Client: I have a 73-residue minibinder aimed at a DUF1795 domain-containing protein from Acidobacteriota.

The target sequence is: MEDALRPSDHRRWTLRGLFRSIPMWIVPFPLLYFLVLSWGTVGDPIMALWWHVRHGNYASFNGHSFRLPLLWRSTNPDRGEIFRLSHSVQLNIDHAVGGIRNAQQAEAFQRQILATYGRGVEEGRFSLETIRAHDLSFLCVHENSAQPWALYLCVVPGTDWQIGLTGGQAGLDDARRILASAR

The starting design is: DEEREAILAELREIMEAGPEALRRDPDADGEEYLERFQKLREAIPDDPEARRLYLRLMSAVINHARRRFLRRQ

Here is the predicted structure of the unmutated complex.
Amino acid sequence: MEDALRPSDHRRWTLRGLFRSIPMWIVPFPLLYFLVLSWGTVGDPIMALWWHVRHGNYASFNGHSFRLPLLWRSTNPDRGEIFRLSHSVQLNIDHAVGGIRNAQQAEAFQRQILATYGRGVEEGRFSLETIRAHDLSFLCVHENSAQPWALYLCVVPGTDWQIGLTGGQAGLDDARRILASAR
Amino acid sequence: DEEREAILAELREIMEAGPEALRRDPDADGEEYLERFQKLREAIPDDPEARRLYLRLMSAVINHARRRFLRRQ
Repeated sequence: MEDALRPSDHRRWTLRGLFRSIPMWIVPFPLLYFLVLSWGTVGDPIMALWWHVRHGNYASFNGHSFRLPLLWRSTNPDRGEIFRLSHSVQLNIDHAVGGIRNAQQAEAFQRQILATYGRGVEEGRFSLETIRAHDLSFLCVHENSAQPWALYLCVVPGTDWQIGLTGGQAGLDDARRILASAR
Repeated sequence: DEEREAILAELREIMEAGPEALRRDPDADGEEYLERFQKLREAIPDDPEARRLYLRLMSAVINHARRRFLRRQ
């Protein structure tokens, strides 16, 4: 009655059989090797996630706090704050030589920077932006350029702060979000 | 490659001379270093060292301009 051969020849190869031929205790070594090889790509995101776990979502500078987006972290709190997304995109907040008293003085300084810095930049255009956060106003000048070294400079009336952005357009939206979160 | 190293050498020279000269003469406007820097701007390679040197020099020039501005107030 039952004389049918079992059609199983094409299933000798199975996923379960593959896993039996590989001792599972050696799987971590290829993963670690891959991680080392890819660290230049995934290192910054991993350290940012770790930073958020350890320190929360906030970094501080001069008694004020800033909310960092998920892939950003604070790297150097000693003399100034360096908020880093990658090796090429960073936001810096530092104490400059002297304070700017008010918005009028800040605007005058911005005009002087534009007059000086715009010389020799034929195709560049600059944008002025004010970012308001709580009791702070960030008066920013940024160069409309795809270059990673495009000018970005903010000053804050009533403080001696100076803000710079590395990476040009790649970090601009995040920089706005970070500065707007200041308390 | 030789062109890249020449640009880096120019950036290093400006970086070494510019900030020192500006510190010695607080009233200098820094314009000559800024003009040299901006002429190199289109030729700066996408290289971590070149980017770092350019940004350090930009910061020094901006800080010098801020210092001059505040003195004139």

How does it sit?

Consultant: All the structures and binding outcomes here are computed predictions, not measurements. Residues numbered up to 73 in this discussion are the binder's, and higher numbers are the target's.

Helix 3 supplies most of the interface. Its Tyr54, Met58 and Ile62 cover a hydrophobic patch formed by the target's Trp149, Tyr117, Leu151 and Leu153. Arg66 hydrogen-bonds to Gln162 and the Gly98 backbone, while Phe69 rests against a target helix. From helix 2, Glu31 and Arg41 form salt bridges with the target's Arg119 and Glu143. This design is our first reference.

Client: What happens with R41V in helix 2 and L70Y in helix 3?

Consultant: The mutant is predicted to bind much more weakly. Arg41 had paired with Glu143 and leaned on Trp149, while Leu70 touched Gly98. The mutant cannot be placed reliably on the target, so neither mutation can be singled out.

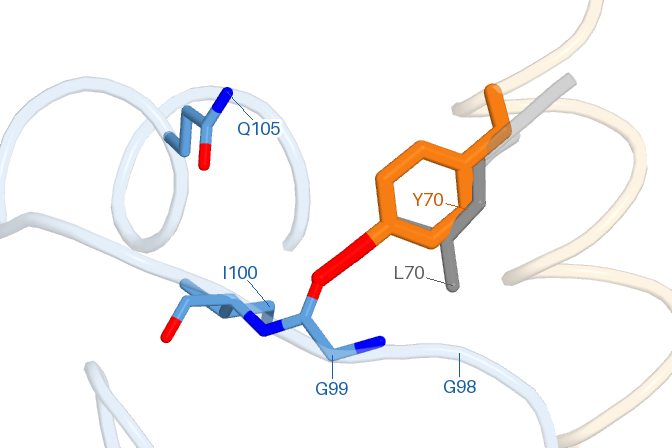
L70Y is shown with the old side chain gray, the new one orange, and target residues Gly98, Gly99, Ile100 and Gln105 blue. These views use one predicted model apiece and draw its polar contacts as dashes; the text goes by what most predictions agree on, which may be fewer bonds.

Client: And L34M with F69L?

Consultant: This is a poorer predicted binder. Met34 keeps the target's Thr116 but loses Tyr117. Leu69 holds Gln105, Ala108 and Phe109 but not Gln112, and the binder's Asn63 loses its hydrogen bond to Gln162. Both replacements are hydrophobic, which suggests that shape matters too.

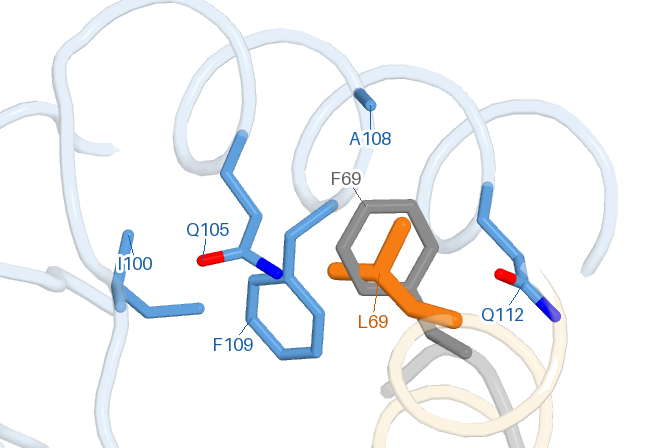
F69L appears with target residues Gln105, Ala108, Phe109 and Gln112.

Client: What about R51K in helix 3 and Q73Y at the C-terminus?

Consultant: The modelled interface deteriorates sharply. Arg51 only grazed the target's His87, Ser88 and Pro148, and Gln73 hardly reached Gln105. Such light contacts don't explain the loss, and the mutant has no dependable placement to inspect.

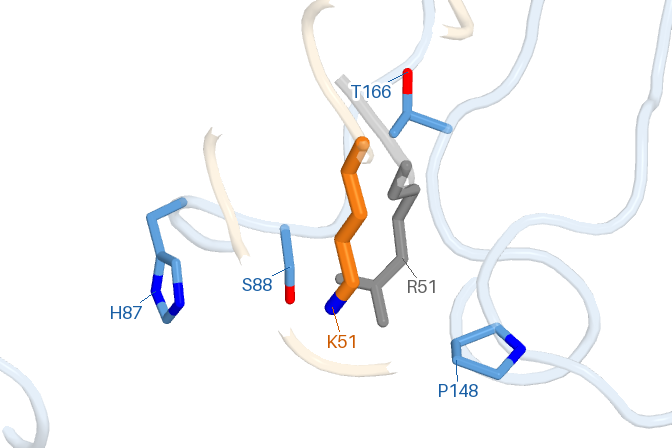
R51K is drawn beside target residues His87, Ser88, Pro148 and Thr166.

Client: How do E31Q and E35V, both in helix 2, fare?

Consultant: Together they are predicted to be harmless, with no real gain, so the reference stays. Neutral Gln31 gives up the salt bridge to Arg119, Val35 makes no lasting contact, and Gln38 loses its hydrogen bond to the Tyr117 backbone. Those polar links appear dispensable in this setting.

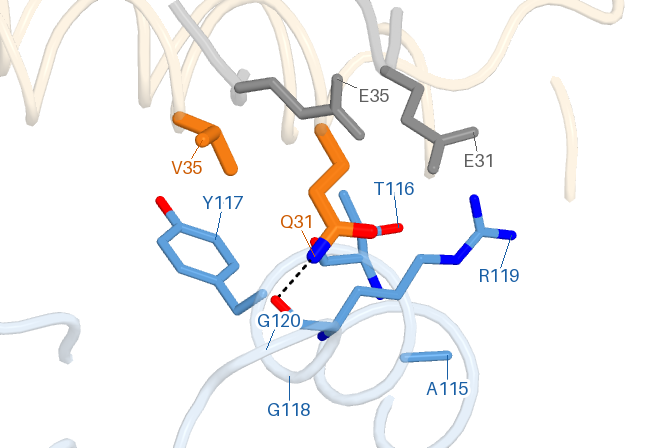
E31Q and E35V are shown with the target stretch from Ala115 to Gly120.

Client: What of M15L in helix 1 and I44V in the loop after helix 2?

Consultant: This mutant is predicted to bind more tightly, and it becomes the reference. The contacts don't show why. Position 15 has no persistent target contact either way, and Val44 lies against Trp149 as isoleucine did. The binder's Arg41 also comes near the target's Arg125, normally an unfavorable meeting of charges.

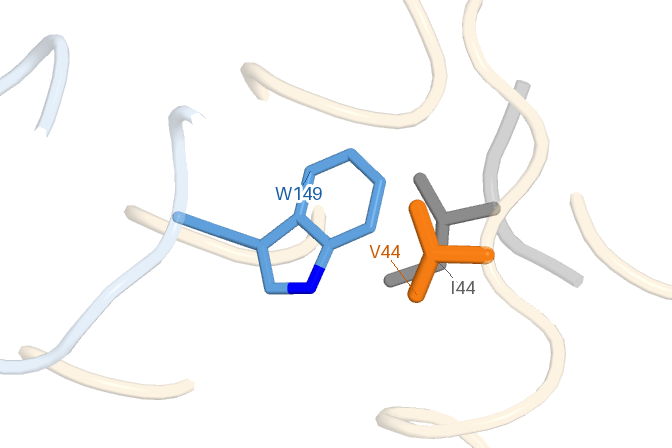
I44V is shown next to the target's Trp149.

Client: Suppose R41A, R66G and R67K are added.

Consultant: The result is expected to be a far weaker binder, and its position on the target is uncertain. Alanine cannot keep the Glu143 salt bridge, and lysine replaces an arginine that touched Val97. Glycine removes the side chain that lay across Ala96, Ile100 and Phe109 and bonded to Gly98 and Gln162, and it may also loosen helix 3. That makes R66G a plausible cause, though it isn't isolated.

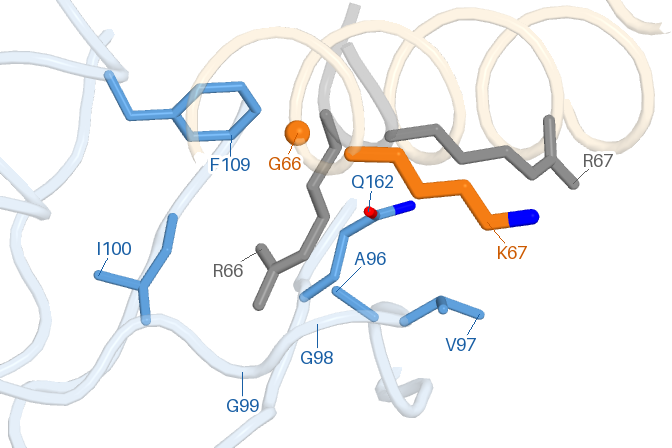
R66G and R67K appear with target residues Ala96 to Ile100, Phe109 and Gln162.

Client: And Y54L, R66Y and F69D, all in helix 3?

Consultant: That combination is predicted to be very harmful, again without a trustworthy placement. Leucine cannot reproduce Tyr54's hydrogen bond to Tyr117, tyrosine lacks Arg66's multiple hydrogen-bond donors, and aspartate puts a charge where Phe69 met Ala108 and Phe109. Any of these could contribute.

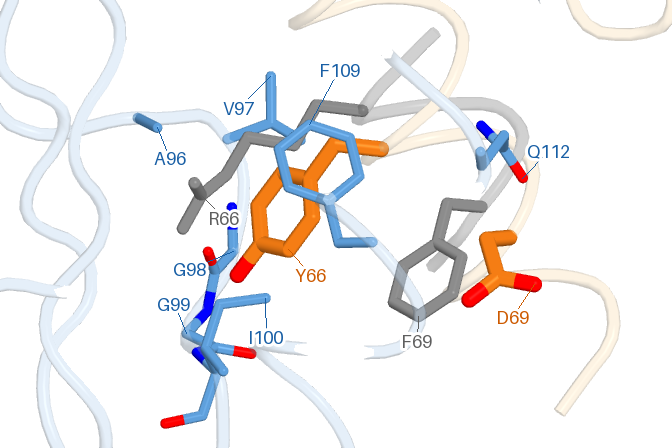
R66Y and F69D, with the mutant laid onto the earlier design's pose, are shown near target residues Ala96 to Ile100, Phe109 and Gln112.

Client: What does F69N do alone?

Consultant: It makes a much poorer predicted binder. The phenyl ring covered the target's Gln105, Ala108, Phe109 and Gln112, whereas asparagine merely brushes Gln112, and the binder shifts. Here the loss belongs to one mutation, probably because a small polar amide cannot replace a broad nonpolar surface against that helix.

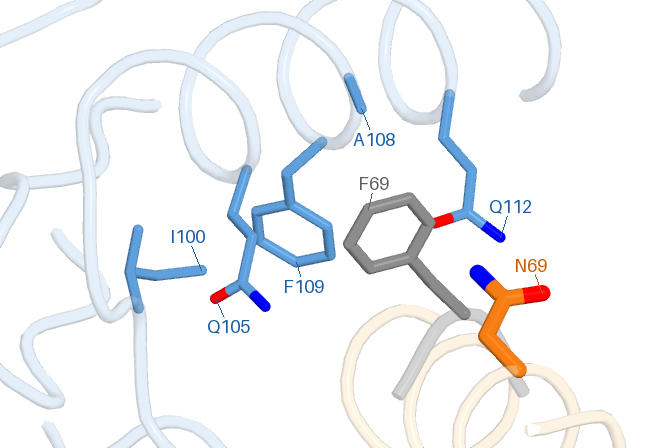
F69N is drawn with target residues Ile100, Gln105, Ala108, Phe109 and Gln112.

Client: How about R41A and A43G in helix 2, with I62F in helix 3?

Consultant: The modelled interface improves, and all three mutations join the reference. Ile62 reached only the target's Leu153, while Phe62 also meets Ile113 and Tyr117, plausibly filling that hydrophobic patch better. Ala41 rests on Trp149, giving up both the Glu143 salt bridge and the like-charge approach to Arg125. Gly43 makes no lasting contact. The binder also repositions, with Gln38 switching its hydrogen bond from the backbone of Tyr117 to that of Trp149, so the credit stays with the group.

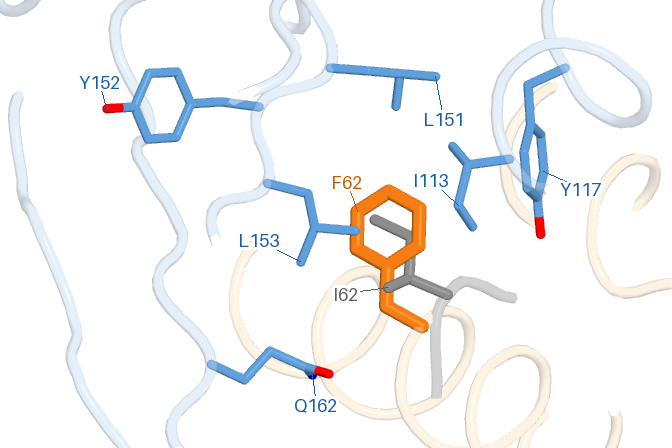
I62F appears among target residues Ile113, Tyr117, Leu151 and Leu153.

Client: What follows from A50L with F62L?

Consultant: The mutant is predicted to bind more weakly. Leu62 retains Leu153 but loses Ile113 and Tyr117, consistent with the ring's reach being useful. Leu50, though larger than alanine, has less contact with Trp149 and may share responsibility.

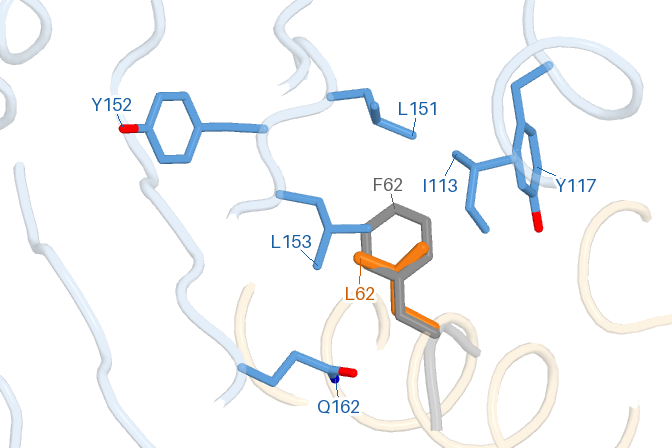
F62L is shown among target residues Ile113, Tyr117, Leu151 and Leu153.

Client: And L55F, R67K and F69Y along helix 3?

Consultant: These are predicted to be harmful together. Leu55 lay on the target's strands around Gln90, Gly164 and Thr166, while Phe55 sits toward Asp94, Leu153 and Gln162. Lys67 loses Val97, and Tyr69 leaves Gln105, Ala108 and Phe109 for Arg111 and Ala115, keeping Gln112. The whole binder moves, so conservative-looking mutations can add up to a different fit.

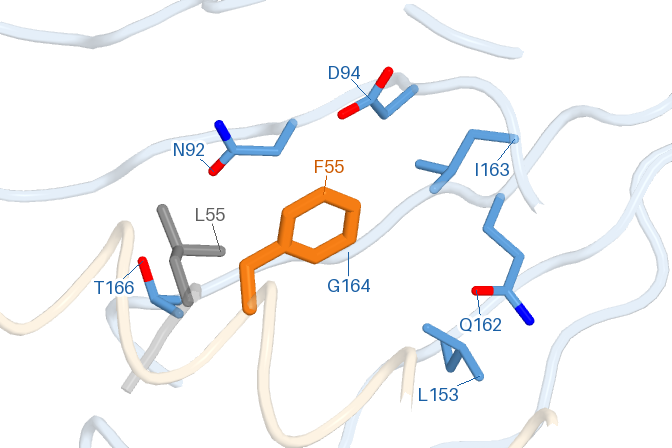
L55F is drawn with target residues Asn92, Asp94, Leu153, Gln162, Gly164 and Thr166.

Client: What about L55Q with L70Y?

Consultant: This is expected to be a much weaker binder. Gln55 hydrogen-bonds to Thr166, and Tyr70 to the backbone of Gly98 and Gly99, but Leu55's broad packing on the strands disappears and Phe62 loses Tyr117. The new bonds may not repay that loss, since polar groups must shed water to form them.

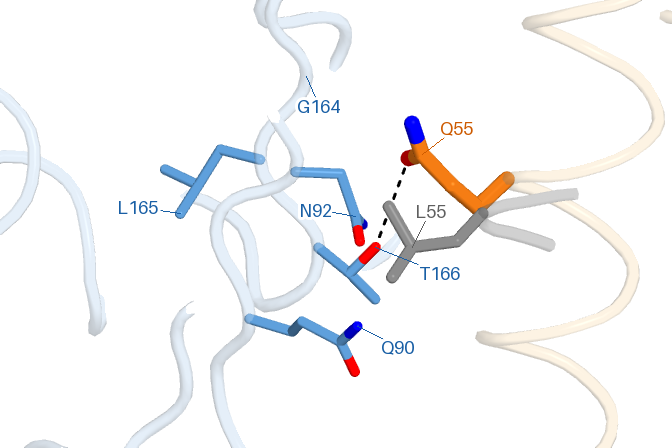
L55Q appears beside target residues Gln90, Asn92 and Gly164 to Thr166.

Client: How does D46N, in the loop before helix 3, turn out?

Consultant: It is predicted to be helpful, and this mutant becomes the reference. Asp46 only skimmed the target's His87 and Ser88, and Asn46 has no persistent contact. Elsewhere, the binder's Asp29 gains a backbone hydrogen bond to Tyr117. Removing the charge might alter how the loop settles, but the local contacts don't explain the gain.

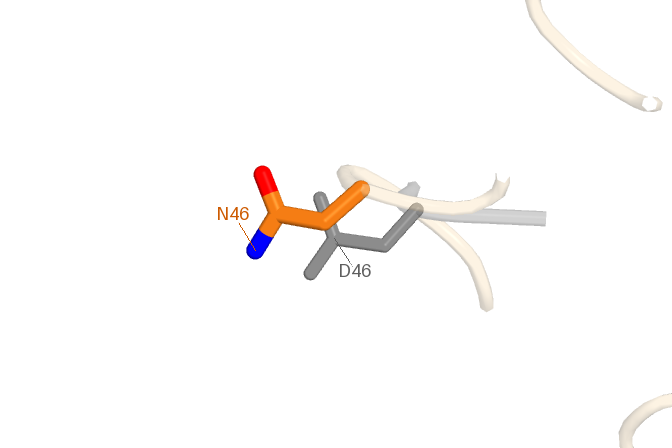
D46N is shown with no target residue close enough to draw.

Client: What happens with E31I, R51V and R66F?

Consultant: The modelled interface deteriorates greatly. Ile31 touches Thr116 and Tyr117 but cannot pair with Arg119, and Val51 trades Pro148 for Thr166. Phe66 still lies against the target loop, without arginine's hydrogen bonds to the backbones of Gly98 and Trp161. Since losing the Arg119 salt bridge was tolerated earlier, position 66 is a reasonable but unproven suspect.

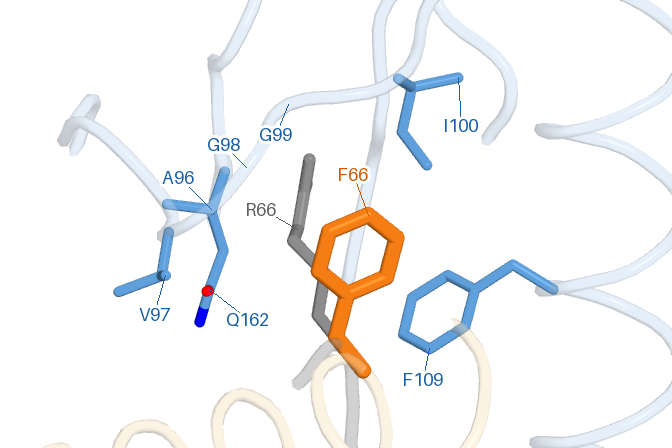
R66F is drawn with target residues Ala96 to Ile100, Phe109 and Gln162.

Client: And R23A, E31P and F62I, one in each helix?

Consultant: That gives a poorer predicted binder. Position 23 has no lasting target contact before or after. Pro31 touches Thr116 instead of Tyr117 and Arg119, and nearby Asp29 loses its hold on Thr116 and Tyr117, perhaps because proline constrains the backbone. Ile62 meets Phe109, Tyr117, Leu153 and Gln162 but misses Ile113, so its part in the loss is unclear.

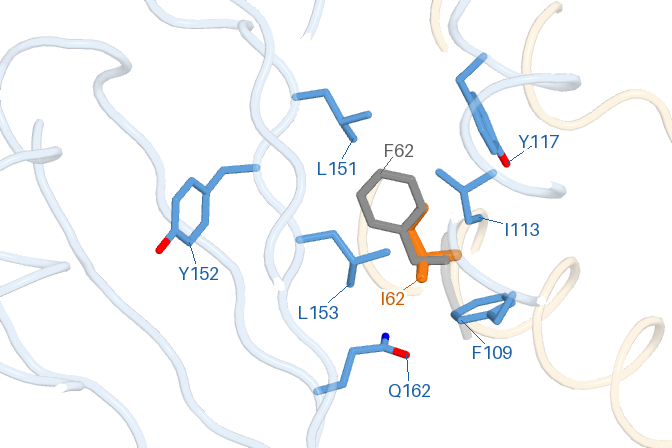
F62I appears among target residues Phe109, Ile113, Tyr117, Leu153 and Gln162.

Client: What about P45E in the loop, with F69Y and L70Y?

Consultant: The mutant is predicted to bind far more weakly. Glu45 settles against Pro148, which proline only grazed, but Tyr69 keeps just Gln112, and Tyr70 moves from Gly98 to Ala108. The binder shifts, and Asp29 and Glu31 lose Tyr117. Both mutants carrying Tyr69 show it displaced, suggesting that the added hydroxyl fits poorly, though neither isolates it.

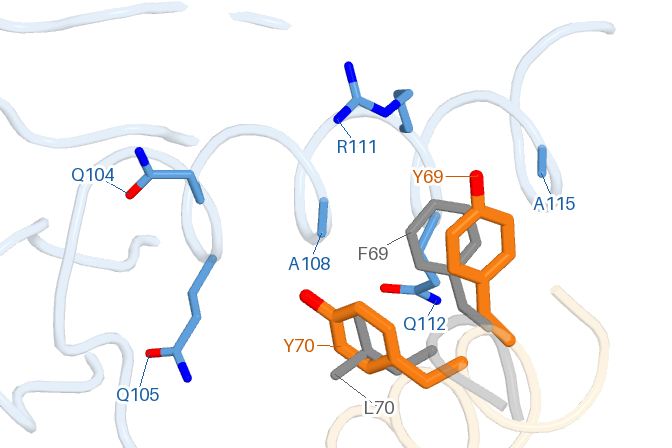
F69Y and L70Y, with the old binder laid onto the new pose, are shown near target residues Gln105, Ala108, Arg111 and Gln112.

Client: Which design comes out best overall?

Consultant: The one carrying M15L, R41A, A43G, I44V, D46N and I62F. It is predicted to bind much more tightly than the starting design, and its interface is modelled with confidence.

Its sequence is: DEEREAILAELREILEAGPEALRRDPDADGEEYLERFQKLAEGVPNDPEARRLYLRLMSAVFNHARRRFLRRQ

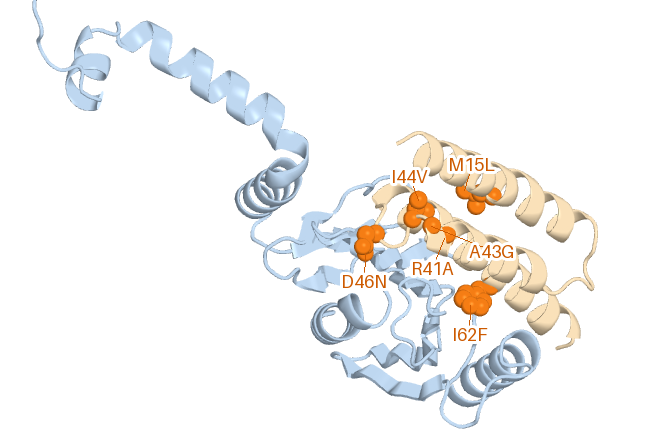
The whole final complex is shown with the target pale blue, the binder pale orange, and side chains that differ from the start as orange spheres.

Client: So what does this target want from a binder?

Consultant: The predictions favor a helix with well-fitted hydrophobic side chains. The clearest case is Phe69, against the target's Ala108 and Phe109. Evidence from combined mutations also supports Phe62 across Ile113, Tyr117 and Leu153, Leu55 on the strands near Thr166, and Arg66, which both packs against the target and donates hydrogen bonds to its backbone. In the best model, the binder's Phe37, Gln38, Ala41, Arg51 and Tyr54 surround the target's Trp149. Position 41 can be small there, and neutral asparagine is favored over aspartate at 46.

The predictions disfavor a small polar residue at 69 and, less certainly, leucine or tyrosine there. Mutants with aliphatic residues replacing Phe62, glycine or aromatics at 66, glutamine or phenylalanine at 55, or tyrosine at 70 are also poorer predicted binders, always alongside other mutations. Overall, the models favor preserving helix 3's packing over trading it for extra hydrogen bonds.